The target is the BspA family leucine-rich repeat surface protein from Aureococcus anophagefferens virus.

Target sequence: MSYVPEFVALYEINPFIILALDNESIRVAVKDYLEGSMKKDAIIKKYGKMKDWNTTNVTDMNNLFYNCFHFNEDISRWDTSNVTTMYNMFSGAFVFNQPIGKWDTSSVIDMICMFYCASNFNQLLDGWNTSKVTHMDRMFYGANNPNGFNLENAPWYSEWYSENAPWYDPEMYALEMHQRIHHASQVEGHLN

Starting minibinder: MTEEQLEEFEEKISFVEEYGKENGVSEEDVDAFKSAAMQSFAQGNFLKVLLIAEYFENFVKER

All structures here are models, so every effect on binding is a prediction rather than a measurement.

## Design 1: K48P + Y55M

K48P + Y55M is predicted to be harmful relative to the starting baseline. Both sites are in binder helix 3. K48 lies against target S119, G142 and N145, while Y55 hydrogen-bonds around N67, S91 and G92 and also contacts Y116 and C117. The variant cannot be placed reliably. Proline can disrupt a helix and methionine lacks tyrosine's ring and hydroxyl, so either edit could be responsible.

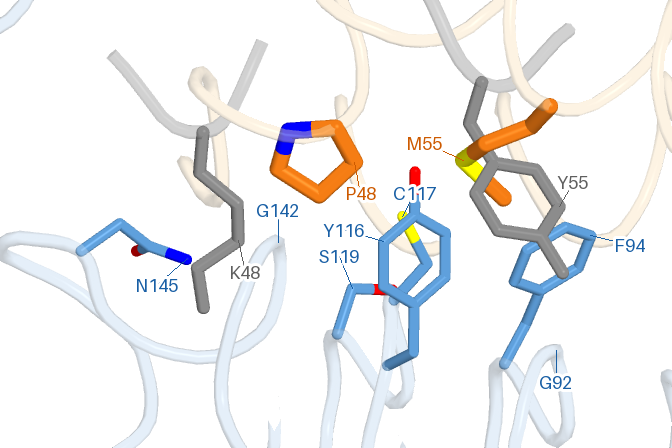
Y55M and K48P with target G92, Y116, S119 and G142, showing old side chains in gray, new ones in orange and target residues in blue. Here and below, any dashes link polar atoms that lie close in one sampled model; only those that persist from model to model count as bonds in the text.

## Design 2: M38Y + L51K

With M38Y + L51K, computed binding goes down sharply. M38, in helix 2, has no consistent target contact, whereas L51, in helix 3, rests against target Y141 and G142. No dependable binding mode emerges. A positive charge may be a poor fit against that ring and backbone, but the tyrosine's contribution cannot be separated out.

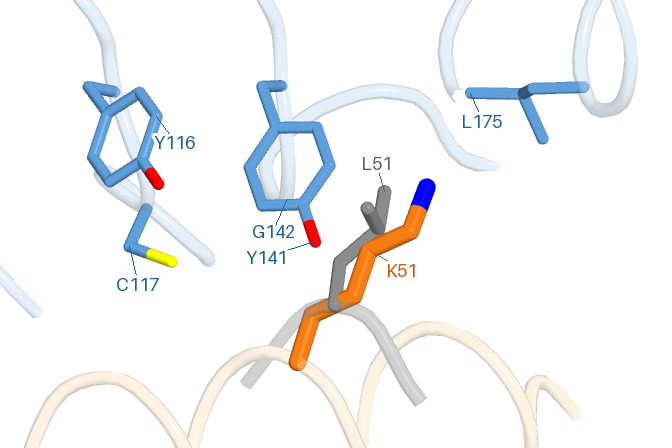
L51K with target Y116, C117, Y141 and G142.

## Design 3: A53M

The calculation strongly favors A53M, which becomes the baseline. Neither alanine nor methionine at this helix 3 position makes a lasting target contact. Instead the binder shifts, bringing its E28 against target H70 and letting its K48 hydrogen-bond to the backbone of target A143. The effect looks indirect, perhaps through how the binder's helices fit together.

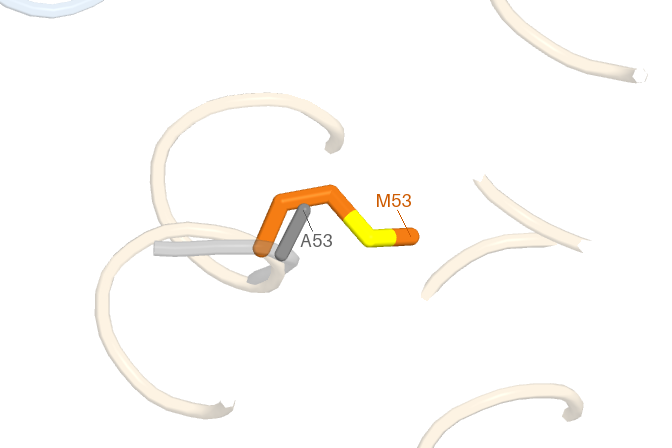
A53M, with the old binder overlaid on the new pose and no target residue near enough to draw.

## Design 4: Q39V + E57D

Q39V + E57D is predicted to be very harmful. Q39, in helix 2, hydrogen-bonds to target N120, which a valine side chain cannot do. The binder adopts a different pose, with V39 against target Y116, C117 and Y141. Position 57, in helix 3, stays clear of the target with either acid. The lost hydrogen bond is a plausible cause, though aspartate also tends to weaken helices.

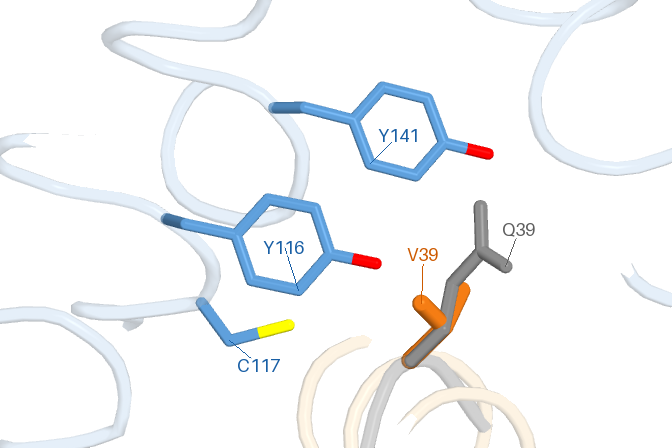
Q39V with target Y116, C117 and Y141, the old binder overlaid on the new pose.

## Design 5: L51N + E57L

Computed binding goes up with L51N + E57L, and both edits join A53M in the baseline. Where L51 only leaned on target Y141, N51 contacts Y141 and G142 and hydrogen-bonds to the G142 backbone and Y173. L57 reaches target R180, whose long aliphatic stem can accommodate a leucine.

The pose also shifts, so F15 in binder helix 1 meets target I181, A184 and S185, while binder N45 leaves P146 and K48 loses its bond to A143. Both new side chains make sensible contacts, and neither can be credited alone.

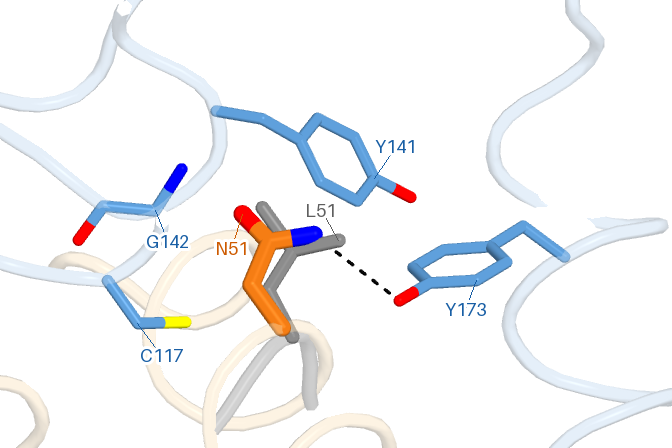
L51N with target Y141, G142 and Y173, the old binder overlaid on the new pose.

## Design 6: E18Q + E28M

E18Q + E28M is disfavored by the calculation. E18, in helix 1, only grazes target N192, and glutamine loses even that. In helix 2, E28 sits against target H70, which methionine merely brushes. An acid may be the better neighbor for histidine, although both edits remove a negative charge and either could matter.

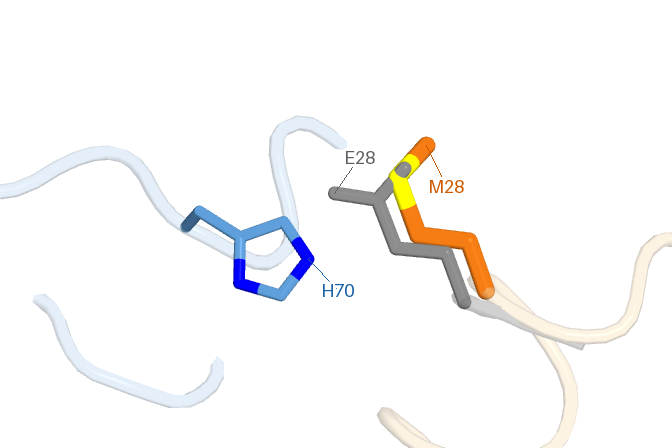
E28M with target H70.

## Design 7: E18A

E18A is predicted to be harmless but no real gain, so the baseline keeps E18. The marginal contact with target N192 disappears, and binder K12 picks up target I181. Since the glutamate seems dispensable, E28M becomes the likelier cause of the previous result.

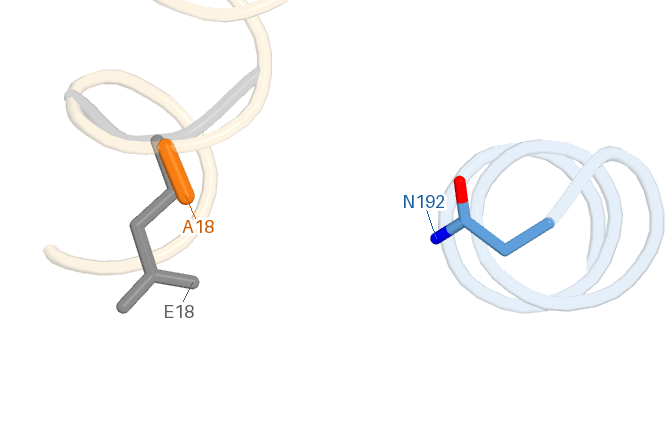
E18A with target N192.

## Design 8: F59N

Computed binding falls steeply with F59N. F59, in helix 3, lies against target N67 and F69, and without it the model finds no trustworthy placement. Asparagine is small and polar, so it probably cannot replace the ring's nonpolar contact with F69.

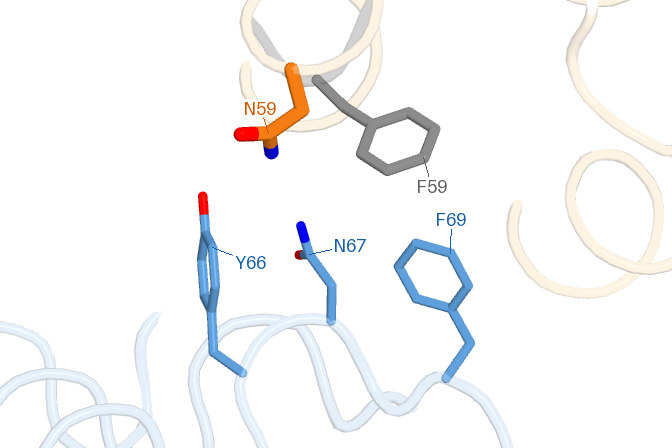
F59N overlaid on the earlier pose, with target Y66, N67 and F69.

## Design 9: L57K

The calculation strongly disfavors L57K. The edit puts a positive charge where leucine meets target R180, and the binding mode becomes uncertain. Repulsion between lysine and arginine is a reasonable explanation, possibly compounded by the loss of leucine's nonpolar contact.

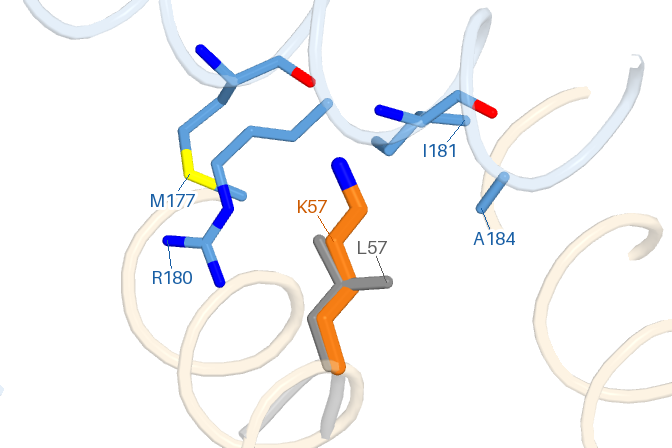
L57K overlaid on the earlier pose, with target M177, R180, I181 and A184.

## Design 10: A32R

A32R is predicted to do substantial harm. A32, in helix 2, tucks its methyl group against target F69 and F94. The arginine variant has no well-defined position on the target, which suggests that this close approach leaves little room for a long, charged side chain.

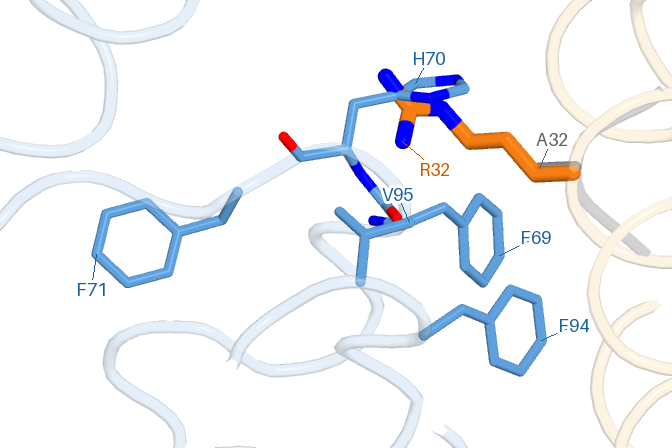
A32R overlaid on the earlier pose, with target F69, H70 and F94.

## Design 11: E18A + E54Q

With E18A + E54Q, computed binding drops a long way. E54, in helix 3, hydrogen-bonds to target Y173, contacts Y173 and M177, and forms a salt bridge with R180. The variant yields no reliable complex. E18A alone made little difference, so suspicion falls on E54Q. Glutamine keeps the length but not the charge, pointing to the salt bridge as important.

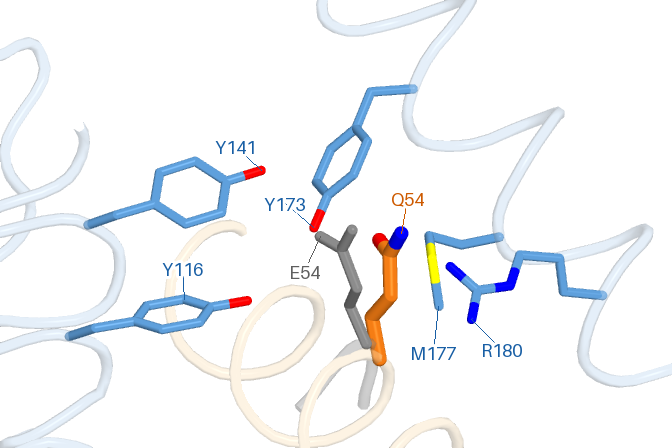
E54Q overlaid on the earlier pose, with target Y173, M177 and R180.

## Design 12: F33S

F33S is heavily disfavored by the calculation. F33, in helix 2, contacts both target F69 and F94, but serine reaches only F94. The binder shifts: its A32 gains H70 and its I52 gains F94 and S119, while F15 loses I181 and A184, and Y19 loses A184. The large ring apparently covers this aromatic patch and helps position the distant helix 1 contacts too.

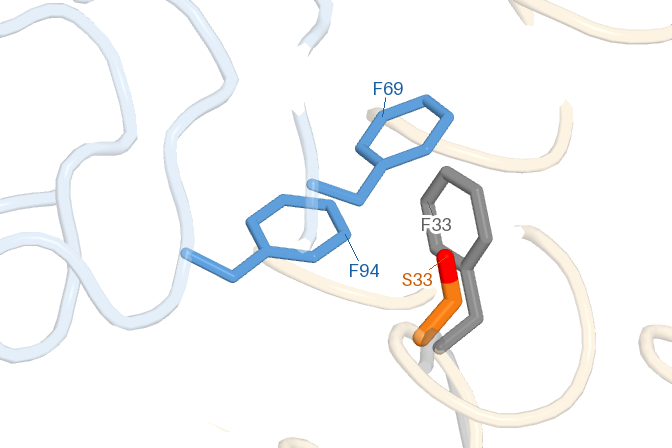
F33S with target F69 and F94, the old binder overlaid on the new pose.

## Design 13: Q39V + L57D

Computed binding is much lower for Q39V + L57D. Valine again gives up the hydrogen bond to target N120 and ends up against Y116, C117 and Y141 in a different pose. D57 makes no lasting contact, despite a charge that might seem to suit target R180. Both designs containing V39 also contain D57, so their effects remain entangled.

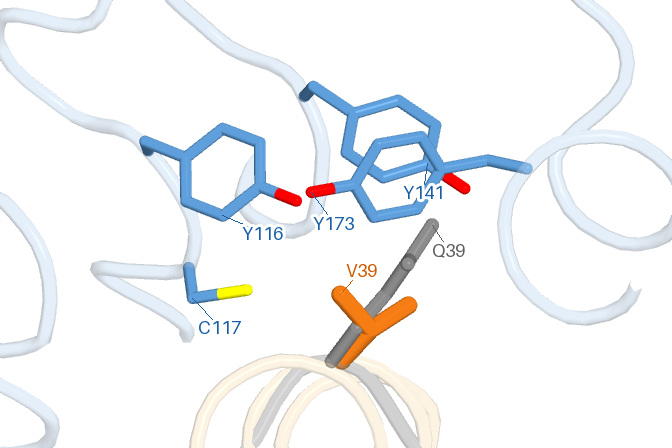
Q39V with target Y116, C117, Y141 and Y173, the old binder overlaid on the new pose.

## Design 14: Y55D

Y55D is predicted to be severely harmful. The tyrosine hydrogen-bonds to target N67 and S91 and to the S91 and G92 backbone, while also contacting Y116 and C117. With aspartate the model cannot settle on a placement. As with the earlier methionine, the replacement probably cannot supply both a broad ring and a polar tip at the right distance.

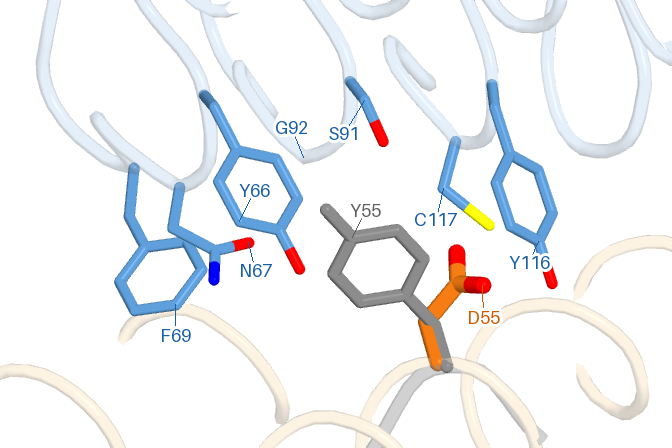
Y55D overlaid on the earlier pose, with target N67, S91, G92, Y116 and C117.

## Design 15: E22D + K48Y

Computed binding goes down with E22D + K48Y. Position 22, in helix 1, has no regular target contact before or after. K48 hydrogen-bonds to the backbone of target S119 and runs along S119, G142 and A143, whereas tyrosine retains only G142. Binder I52 gains target C117, evidently without compensating. Lysine's flexible reach to the backbone is the likelier loss, though E22D is not tested separately.

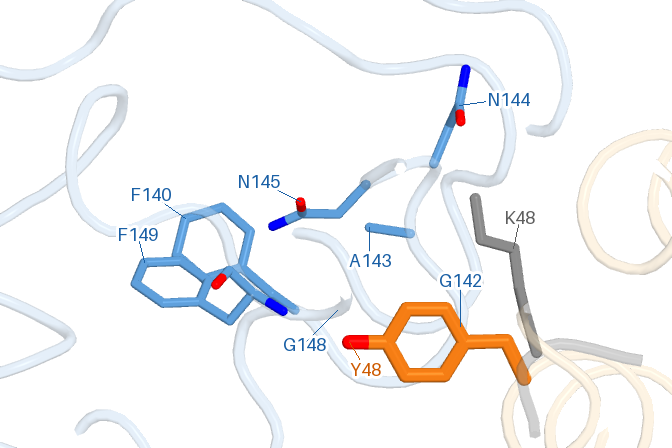
K48Y with target G142, A143, N144 and N145.

## Design 16: Y19E

The calculation disfavors Y19E by a wide margin. Y19, in helix 1, rests on target A184, and glutamate loses that contact. As the pose shifts, binder F15 also comes away from I181, A184 and S185, while A32 gains H70 and L47 gains M177 and I181. The tyrosine ring seems to help hold helix 1 against this mostly nonpolar stretch of target helix.

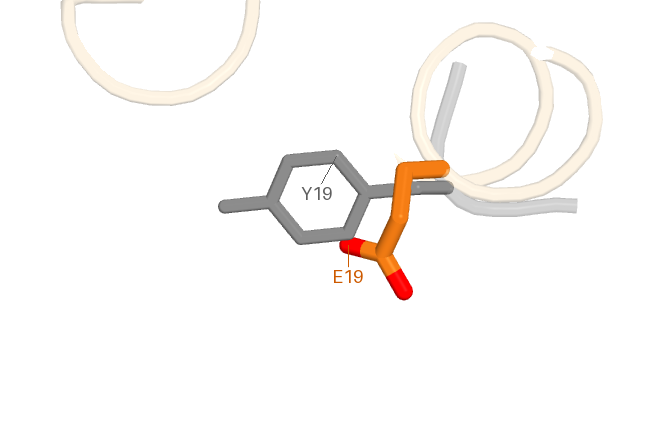
Y19E, with the old binder overlaid on the new pose and no target residue near enough to draw.

## Design 17: E54D

E54D sends computed binding far down. Aspartate keeps the charge but is one methylene shorter, and the variant has no convincing placement. It probably cannot span target Y173, M177 and R180 as glutamate does. Together with the glutamine result, this suggests that position 54 needs both charge and reach.

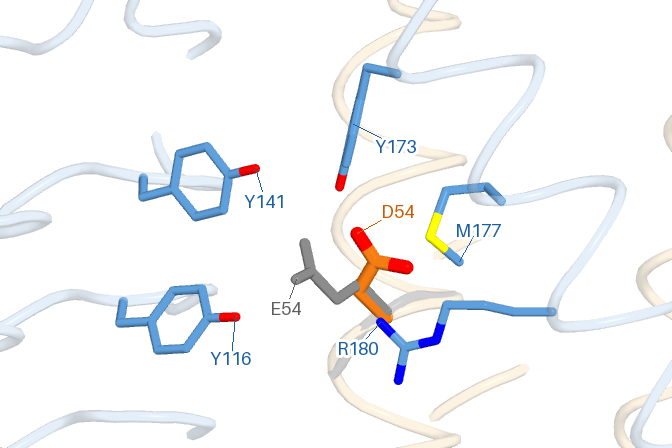
E54D overlaid on the earlier pose, with target Y173, M177 and R180.

## Design 18: F15Y + E54K

F15Y + E54K is predicted to be highly harmful. F15Y adds a hydroxyl to the ring facing target I181, A184 and S185, while E54K reverses the charge facing R180. The complex is left unresolved. Given the milder substitutions at position 54, lysine could explain this alone, so the effect of F15Y remains open.

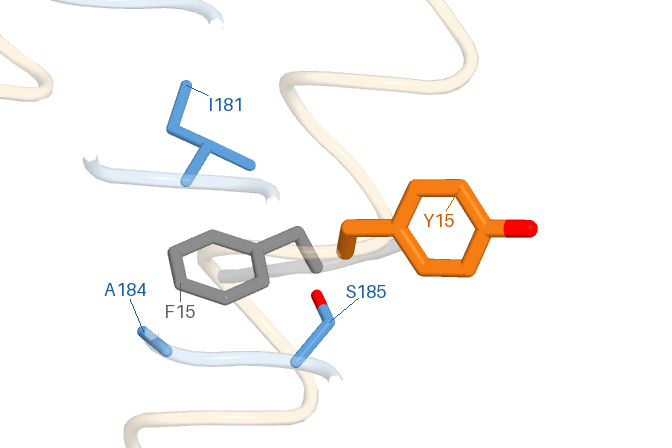
F15Y overlaid on the earlier pose, with target I181, A184 and S185.

## What the predictions favor

The best overall is design 5, carrying L51N + A53M + E57L. Its modeled interface is confident, with M53 now touching target I181, and its predicted binding is far better than the start's.

Final sequence: MTEEQLEEFEEKISFVEEYGKENGVSEEDVDAFKSAAMQSFAQGNFLKVLNIMEYFLNFVKER

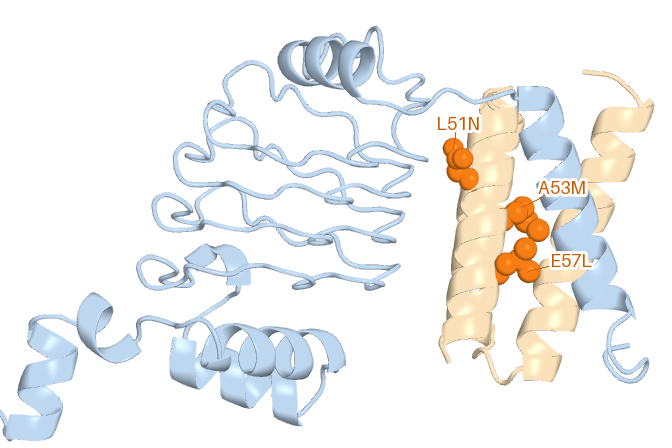
The final complex, with the target in pale blue, the binder in pale orange and side chains that differ from the start as orange spheres.

At target F69 and F94, the predictions favor nonpolar cover: aromatic rings at binder positions 33 and 59, with a small alanine at 32. The neighboring surface around target N67, S91 and G92 suits the ring and hydroxyl of binder Y55.

Along the target's helical face, they favor glutamate at binder position 54 for Y173 and R180, leucine at 57 beside R180, and the rings of F15 and Y19 near A184. Methionine is preferred to alanine at 53, perhaps because it helps set the pose. Binder N51, K48 and Q39 supply hydrogen bonds, and E28 meets target H70, but the evidence for these comes from paired edits. Binder position 18 tolerates alanine.

The changes to avoid are positive charge facing target R180, shortening or neutralizing binder E54, a long charged residue at 32, and replacing the rings at 19, 33, 55 or 59 with smaller polar side chains.